# Reshaping an antibody against ribosomal protein bS6

Our target is small ribosomal subunit protein bS6 from Candidatus Beckwithbacteria: MSSYELTLVFREDTKDAQSQAKTLVAGIIKTTKVWGVRDLAYPIMGQKRGNYFHLELELEPNQVAPLDKTIRQNDAILRHLLISQA

Our starting antibody Fv, numbered sequentially along each chain, is: VH: QVQLQQSGPRLVRPSQTLSLTCAISGDSISNSSVAWSWIRQSPSRGLEWLGRTLYIVAWINDYAVSVKSRITVNPDTSRNQFTLQLNSVTPEDTALYYCAREGIRGGPYLLYLDYWGQGTLVTVSS VL: QSALTQPASVSGSPGQSITISCTGTSSDDVDYDYVSWYQQHPDKAPKVLLYEVSKRPSGVSSRFSGSKSGNTASLTISGLQAEDQADYHCSSLLSFHETVFGGGTKLTVL

Predicted starting complex, target first:
């Protein structure tokens, strides 16, 4: 397993966004940080604000692409960034 | 070496918009380890942080509550600069305006303002 | 009114130690773990001395030290020198993402 950082930006009105963030991950979640609802300089999908979560994860290399795909298919997630910590 | 070069009008009439630009050299405005802030200084208020822009997955703005209804900070990635717009100014907005780079540590943890522009004295008067 | 209060002025003689305080006036909103201190000479931009209460950036003299107790952070300057005559500002976080400054302290070296 390798270490990764995942930043998720949910729509402001997402119910249980923290639980959804944790449910998306097939690997090991080391930490979850709630960065809160933040103003966006430019609207994303009509949203002027986004609800930020930051996760530290451990994933096998073959789990990375499936996670990215699952996130992209979730209509509640405006943006994400998945970066290796290596 | 990081340098911040300020530009913009030094005289603004009441009710108009104060606009300033901060050009960055030696760093990228999209550097995710920093934020880009505007601060002003006056004899009556001292140093007053106004707002910032930063890139974490998307461009975020944070604004001081005291100016939130009137302020916009815009990043410009093509010119490697950021702007301050402060609407509906009054003589109380007369101040020395600084742009600055602000170090950040993992998410909301902001460290300190390590590089400052030289300052622009903006007078708001008829 | 700032959420952080500093004395308006302090003075000291060369070689002495002085302390400048920075006290929160809104007890629950200021993050006292993220206090920074800035030195500002006349007609110059502020320069960071300390961050996270007591950490010094590279190139800052060890004569500058910081501490906190309760809702008060302190900057101590030891071995006071004439060039230390300046304004000193504290800052911190309010609500995790708003930066606030104290009112500033003028240090006179006599």
């Amino acid at each position: 397993m390798s270490s990764y950082e995942l930043t998720l930006v949910f729509r402001e009105d997402t119910k249980d966004a923290q639980s959804q963030a944790k449910t998306l991950v097939a690997g090991i979640i080391k930490t979850t940080k709630v960065w809160g609802v933040r103003d966006l300089a430019y609207p994303i999908m009509g949203q002027k604000r986004g609800n930020y979560f930051h996760l530290e994860l451990e994933l096998e290399p073959n789990q990375v692409a499936p996670l990215d795909k699952t996130i992209r298919q979730n209509d509640a997630i405006l943006r994400h960034l998945l970066i290796s910590q290596a | 070496q990081v340098q911040l070069q300020q530009s913009g009008p030094r005289l603004v009439r009441p009710s108009q918009t104060l606009s300033l630009t901060c050009a960055i050299s030696g760093d990228s405005i999209s550097n995710s380890s920093v934020a880009w802030s505007w601060i002003r200084q006056s004899p009556s208020r001292g140093l007053e942080w106004l707002g910032r822009t930063l890139y974490i997955v998307a461009w975020i703005n944070d604004y001081a509550v005291s100016v939130k209804s009137r302020i916009t900070v815009n990043p410009d990635t093509s010119r490697n600069q950021f702007t301050l717009q402060l609407n509906s100014v009054t003589p109380e907005d007369t101040a020395l305006y600084y742009c600055a780079r602000e170090g950040i540590r993992g998410g909301p943890y902001l460290l300190y303002l390590d590089y400052w522009g030289q300052g622009t004295l903006v007078t708001v008067s008829s | 009114q700032s959420a952080l209060t500093q004395p308006a002025s302090v003075s000291g003689s060369p070689g002495q130690s002085i302390t400048i305080s920075c006290t929160g006036t809104s007890s629950d909103d200021v993050d006292y773990d993220y206090v920074s201190w800035y030195q500002q000479h006349p007609d110059k931009a502020p320069k960071v001395l300390l961050y996270e209460v007591s950490k010094r950036p590279s190139g800052v003299s060890s004569r500058f030290s910081g501490s906190k107790s309760g809702n008060t952070a302190s900057l101590t300057i030891s071995g006071l020198q004439a060039e230390d005559q300046a304004d000193y500002h504290c800052s911190s976080l309010l609500s995790f993402h708003e930066t606030v400054f104290g009112g500033g302290t003028k240090l006179t070296v006599l």

All structures and outcomes here come from computation, not from experiment.

## Step 1. Light-chain H97K

We begin with light-chain H97K, and predicted binding is essentially unchanged. The histidine, in CDR-L3, rests against the target's R38, and lysine does the same. You might expect a positive charge to be unwelcome beside an arginine, but no clear penalty appears. The starting design remains the current lead.

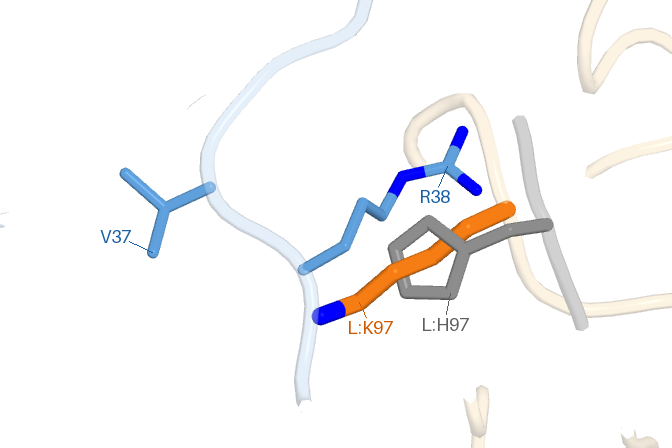
Light-chain H97K beside target V37 and R38, with the old side chain gray, the new one orange and target residues blue. Only one of the repeated predictions is pictured each time, with dashes for its possible hydrogen bonds; the text follows the consensus of the predictions, so the two can differ.

## Step 2. Heavy-chain I60M

With heavy-chain I60M, predicted binding is much weaker. This CDR-H2 isoleucine lies against target R38 and Y52, whereas the methionine variant cannot be placed reliably. Perhaps a compact, branched side chain suits that surface better than a long, flexible one. We keep isoleucine.

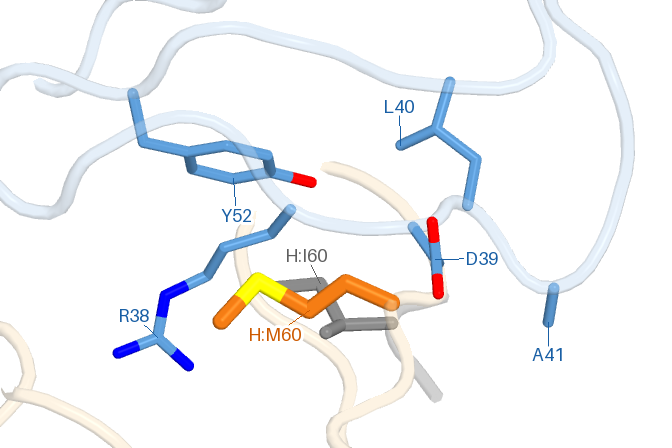
Heavy-chain I60M with target R38, D39 and Y52.

## Step 3. Heavy-chain I60L

At the same position, heavy-chain I60L underperforms in silico. Leucine matches isoleucine in size but branches one carbon farther out, and the fit against target R38 and Y52 becomes uncertain. Taken with methionine, this suggests that shape matters here beyond simple hydrophobicity. Isoleucine stays.

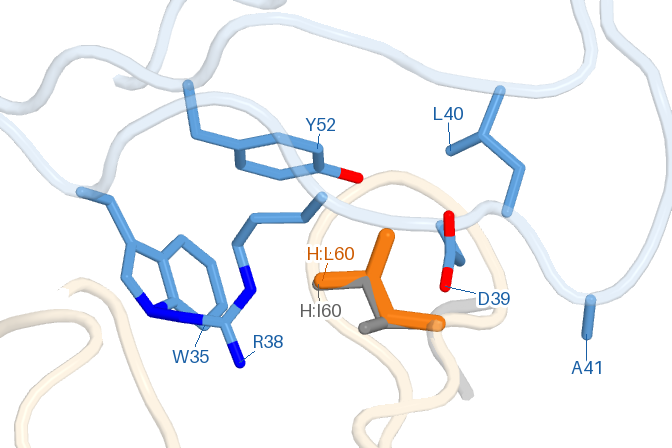
Heavy-chain I60L among target W35, R38, D39 and Y52.

## Step 4. Heavy-chain V57Q

Heavy-chain V57Q makes the antibody less likely to bind, by the model. This CDR-H2 valine nestles against the target's strands at T7, V9, R79, H80 and L81. We have no dependable structure with glutamine, but a longer, polar side chain is plausibly harder to bury there. We retain valine.

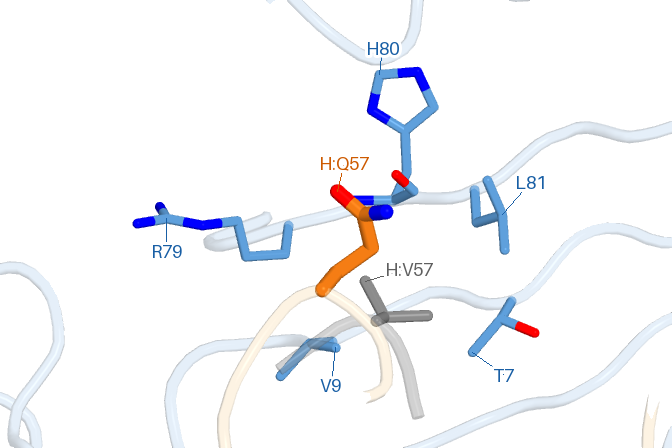
Heavy-chain V57Q facing target T7, V9, R79, H80 and L81.

## Step 5. Heavy-chain W59I

Next comes heavy-chain W59I, and the predicted effect is strongly negative. The CDR-H2 tryptophan leans on target Y42 and forms a backbone-to-backbone hydrogen bond with target A41. Isoleucine could in principle make that bond too, so its branched shape or missing ring may be the trouble, though its contacts are unresolved. The current lead stands.

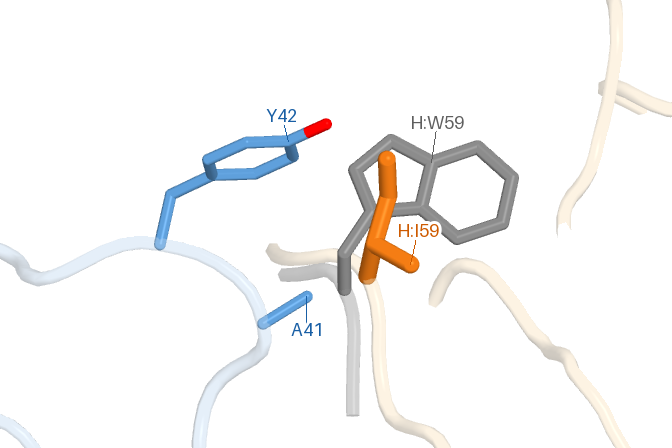
Heavy-chain W59I near target A41 and Y42.

## Step 6. Heavy-chain V57D/P108W

The heavy-chain V57D/P108W variant is expected to be a far weaker binder. One swap puts a charge where valine meets the target's strands. The other puts a bulky ring where the CDR-H3 proline meets target W35. Either could hurt, and with no trustworthy arrangement to inspect, we cannot divide the blame. Both are dropped.

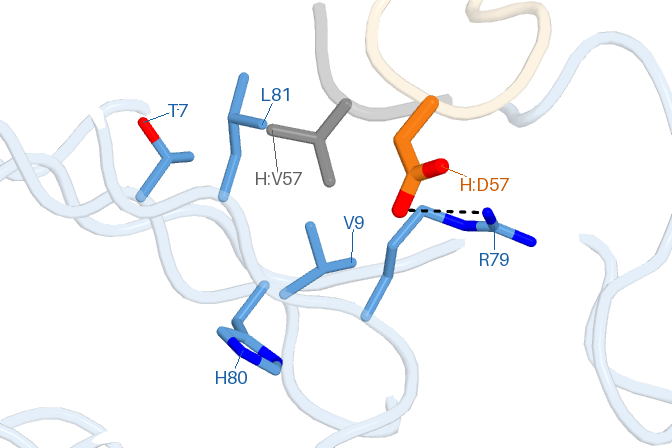
Heavy-chain V57D with target T7, V9, R79, H80 and L81.

## Step 7. Heavy-chain G106D

With heavy-chain G106D, predicted binding is stronger. The CDR-H3 glycine only grazes target W35. Aspartate forms a salt bridge with target K33 and adds a backbone hydrogen bond to W35. The likely benefit is that a nearly idle position now complements a positive charge on the target. This becomes the current lead.

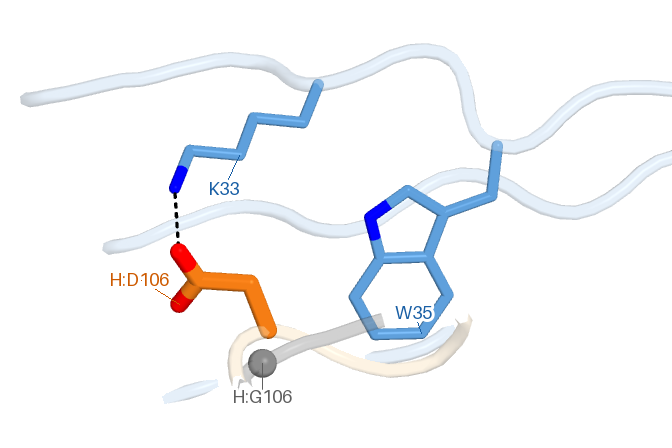
Heavy-chain G106D beside target K33 and W35.

## Step 8. Heavy-chain W59I/D106W

Heavy-chain W59I/D106W underperforms badly in silico, and the complex is left ill-defined. The swaps remove both the ring that meets target Y42 and the charge that pairs with target K33. Remember that W59I is very damaging by itself, so we learn little about tryptophan at 106. Neither swap goes forward.

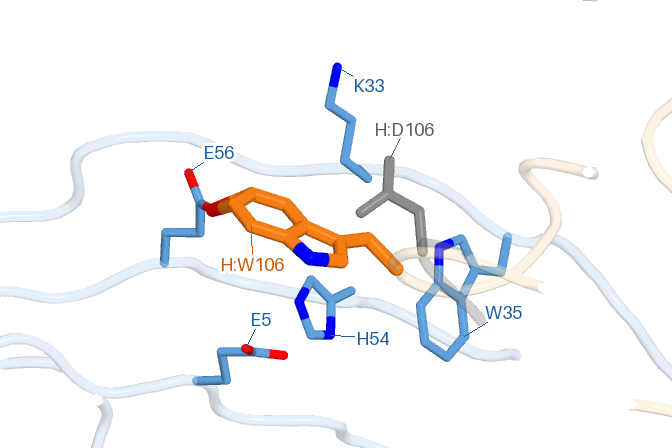
Heavy-chain D106W among target E5, K33, W35, H54 and E56.

## Step 9. Heavy-chain W59F/light-chain H97Y

Now take heavy-chain W59F/light-chain H97Y, which outperforms the current lead in silico. Phenylalanine keeps the backbone bond to target A41 but gives up the contact with Y42, while tyrosine only brushes target R38. Elsewhere, heavy-chain P75 settles against target A41, and heavy-chain K68 loses its salt bridge to target D39.

These mixed changes do not readily explain the gain, and neither swap can take the credit alone. We carry both forward.

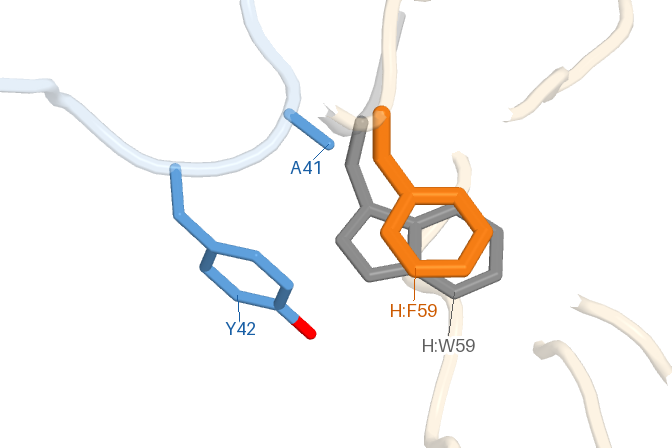
Heavy-chain W59F near target A41 and Y42.

## Step 10. Heavy-chain A58S

Heavy-chain A58S leaves the antibody much less likely to bind, by the model. This CDR-H2 alanine sits lightly among target L40, I44 and Y52. Serine gains a hydrogen bond to Y52, but heavy-chain V57 loses contact with target H80, and heavy-chain R52 ends up near the like-charged target R38.

A hydroxyl in this largely hydrophobic spot may shift the loop, costing more than the new bond returns. We keep alanine.

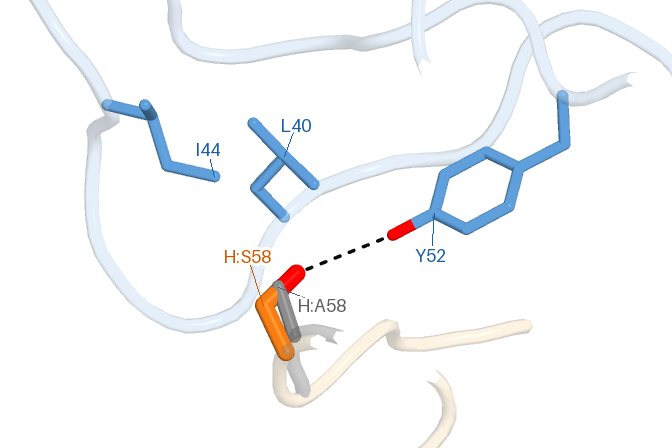
Heavy-chain A58S among target L40, I44 and Y52.

## Step 11. Heavy-chain I56L

For heavy-chain I56L, the predicted effect is neutral. Leucine preserves this CDR-H2 position's contacts with target W35 and Y52, including the backbone hydrogen bond to Y52, and heavy-chain I60 picks up a contact with target D39. Notice that the same exchange hurts at position 60, so 56 seems more forgiving about branching. The current lead is unchanged.

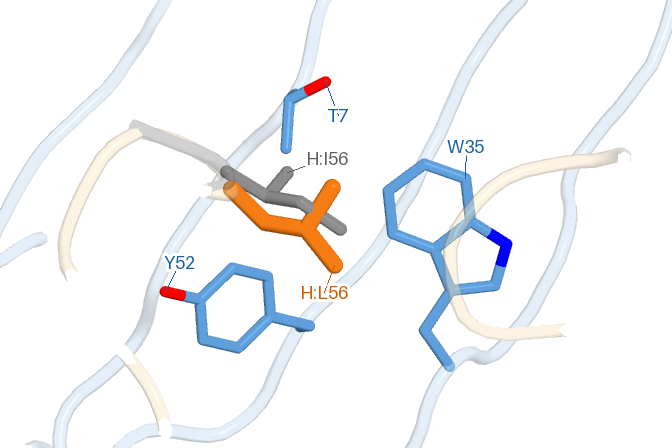
Heavy-chain I56L with target T7, W35 and Y52.

## Step 12. Heavy-chain I56P

Heavy-chain I56P makes predicted binding far weaker. In place of isoleucine's contacts with target W35 and Y52, we get no credible arrangement. Proline restricts the backbone and lacks an amide hydrogen, so it may disrupt the geometry and hydrogen bonding that leucine preserves. We stay with isoleucine.

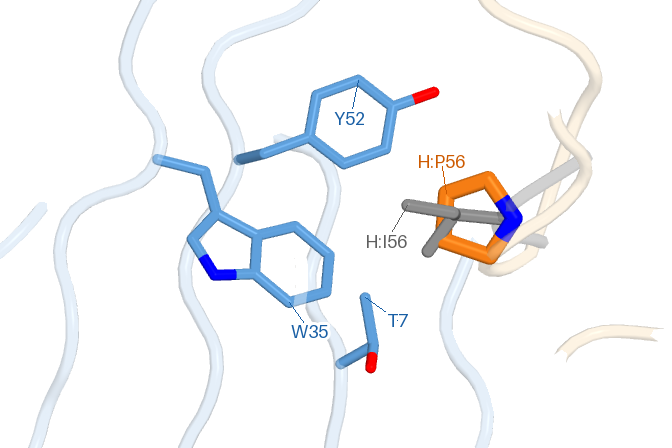
Heavy-chain I56P with target T7, W35 and Y52.

## Step 13. Heavy-chain F59W/L110I

Heavy-chain F59W/L110I is expected to be a weaker binder. Tryptophan keeps the backbone bond to target A41 and regains Y42, but heavy-chain P75 loses its contact with A41. Position 110, in CDR-H3, has no lasting contact with the target as either residue.

The smaller ring at 59 may let P75 approach, though an indirect effect of L110I is also possible. We set both swaps aside.

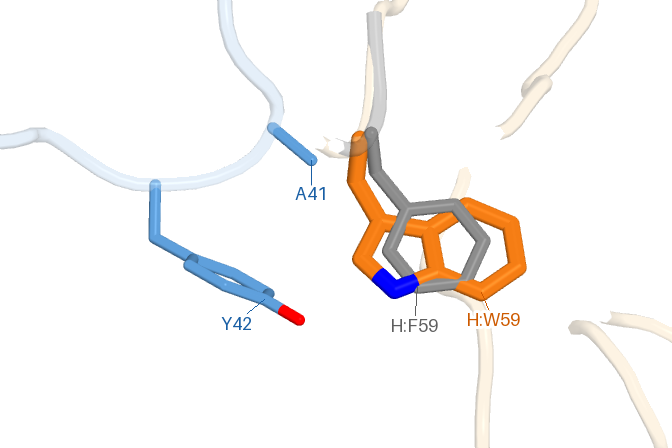
Heavy-chain F59W near target A41 and Y42.

## Step 14. Light-chain F96K

For light-chain F96K, the predicted effect is positive. The CDR-L3 phenylalanine makes no persistent contact with the target, while lysine just reaches target V34 and W35. Heavy-chain I60 also gains a contact with target D39. Lysine's faint touch hardly explains the result, so the benefit may come from how neighboring residues settle. This is now the current lead.

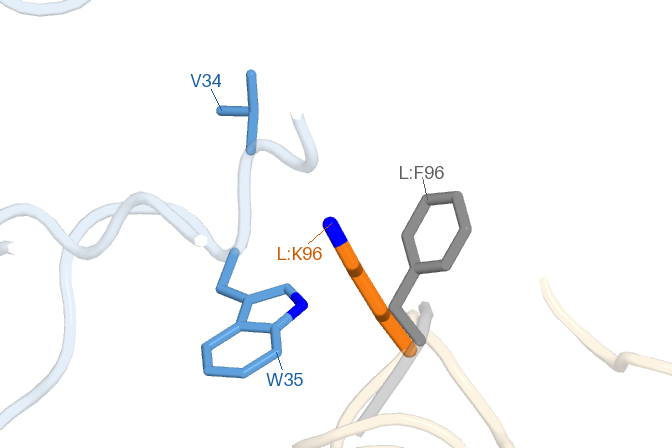
Light-chain F96K beside target V34 and W35.

## Step 15. Heavy-chain Y109D

Heavy-chain Y109D leaves predicted binding about where it is. Neither residue at this CDR-H3 position consistently engages the target, which probably explains why trading a ring for a charge matters so little. We keep tyrosine.

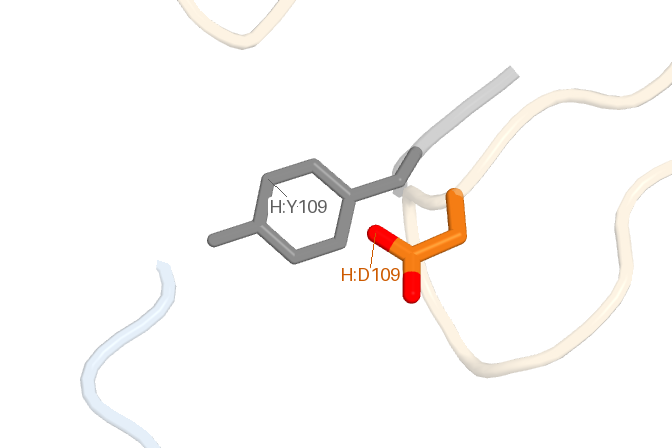
Heavy-chain Y109D, with no target residue close enough to be drawn.

## Step 16. Light-chain K96Y

Light-chain K96Y underperforms the current lead in silico. Tyrosine still skims target W35 but no longer reaches V34. Now look next door: in the current lead, light-chain Y97 hydrogen-bonds to the backbone of target W35 and lies against R38, and this swap removes both contacts.

Since phenylalanine also trails lysine, an aromatic ring at 96 may hinder its neighbor's placement. Lysine stays.

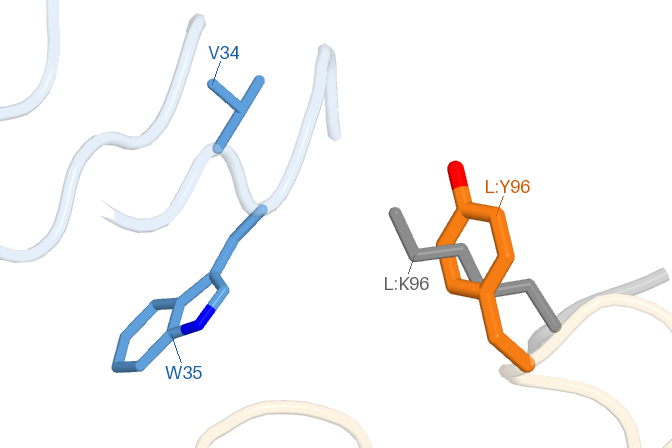
Light-chain K96Y beside target V34 and W35.

## Step 17. Light-chain Y34E

With light-chain Y34E, the antibody is about as likely to bind as before, by the model. This CDR-L1 position makes no sustained contact with the target before or after, so the new charge apparently finds no partner there. We leave the swap out.

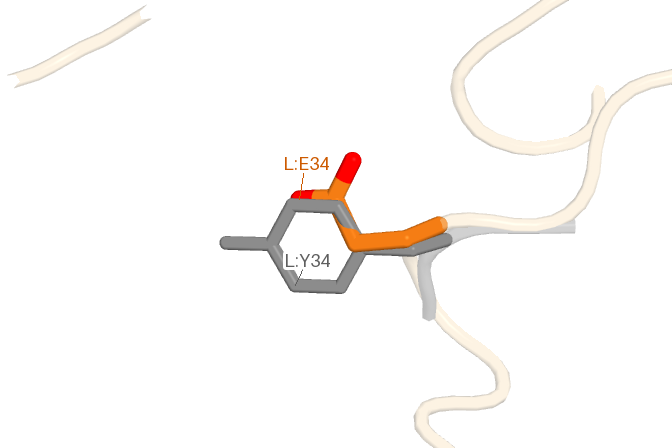
Light-chain Y34E, with no target residue near enough to be shown.

## Step 18. Heavy-chain F59Y/N61G

Heavy-chain F59Y/N61G has a strongly negative predicted effect. Both CDR-H2 positions keep their backbone bonds, 59 to target A41 and 61 to target D39. However, glycine loses asparagine's contact with A41, and heavy-chain I60 loses its contact with D39.

Glycine may loosen this stretch, or tyrosine's hydroxyl may fit poorly, and we cannot separate the two. Neither is kept.

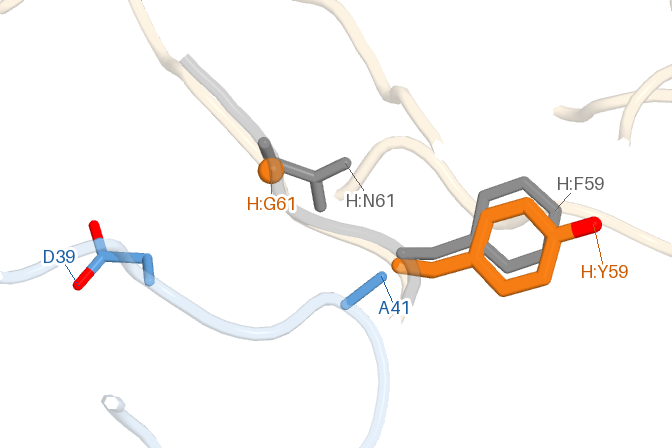
Heavy-chain F59Y/N61G with target D39 and A41.

## The final design and what this target wants

The best design overall comes from step 14 and carries heavy-chain W59F/G106D and light-chain F96K/H97Y. It is expected to be a much stronger binder than the start, and its interface is predicted with confidence.

Its sequence is: VH: QVQLQQSGPRLVRPSQTLSLTCAISGDSISNSSVAWSWIRQSPSRGLEWLGRTLYIVAFINDYAVSVKSRITVNPDTSRNQFTLQLNSVTPEDTALYYCAREGIRDGPYLLYLDYWGQGTLVTVSS VL: QSALTQPASVSGSPGQSITISCTGTSSDDVDYDYVSWYQQHPDKAPKVLLYEVSKRPSGVSSRFSGSKSGNTASLTISGLQAEDQADYHCSSLLSKYETVFGGGTKLTVL

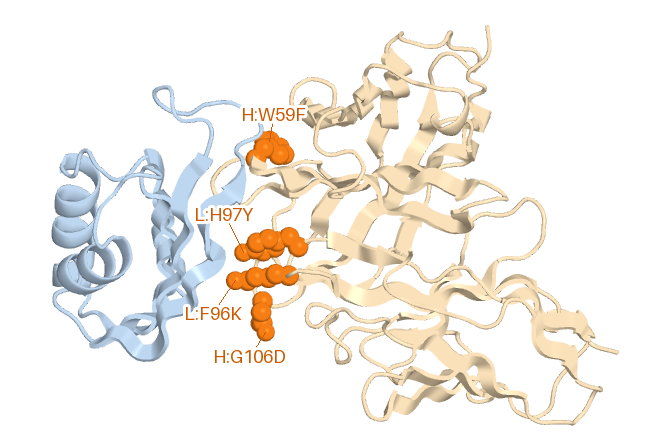
The whole final complex, with the target pale blue, the binder pale orange and side chains that differ from the start as orange spheres.

So what do the predictions favor? Above all, they favor a closely fitted heavy-chain CDR-H2: isoleucine or leucine at 56 against target W35 and Y52, valine at 57 against the strands, alanine at 58, and isoleucine at 60 against target R38, D39 and Y52. Heavy-chain 59 and 61 pair with the target's backbone, and do best in designs with phenylalanine and asparagine, respectively.

Around that core, heavy-chain D62 forms a salt bridge with target R38, heavy-chain P75 meets target A41 and Y42, and heavy-chain P108 meets target W35. Aspartate is favored over glycine at heavy-chain 106, although its bridge to target K33 is not among the final design's firm contacts. On the light chain, the preference is for lysine at 96 beside a tyrosine at 97 that engages target W35 and R38.

The predictions argue against polar swaps at heavy-chain 57 and 58, proline at 56, isoleucine at 59, leucine or methionine at 60, and the F59Y/N61G pair. They also disfavor phenylalanine or tyrosine at light-chain 96. The modelled gains from single swaps lie at the edge of the interface, while in the core even a conservative swap can be costly.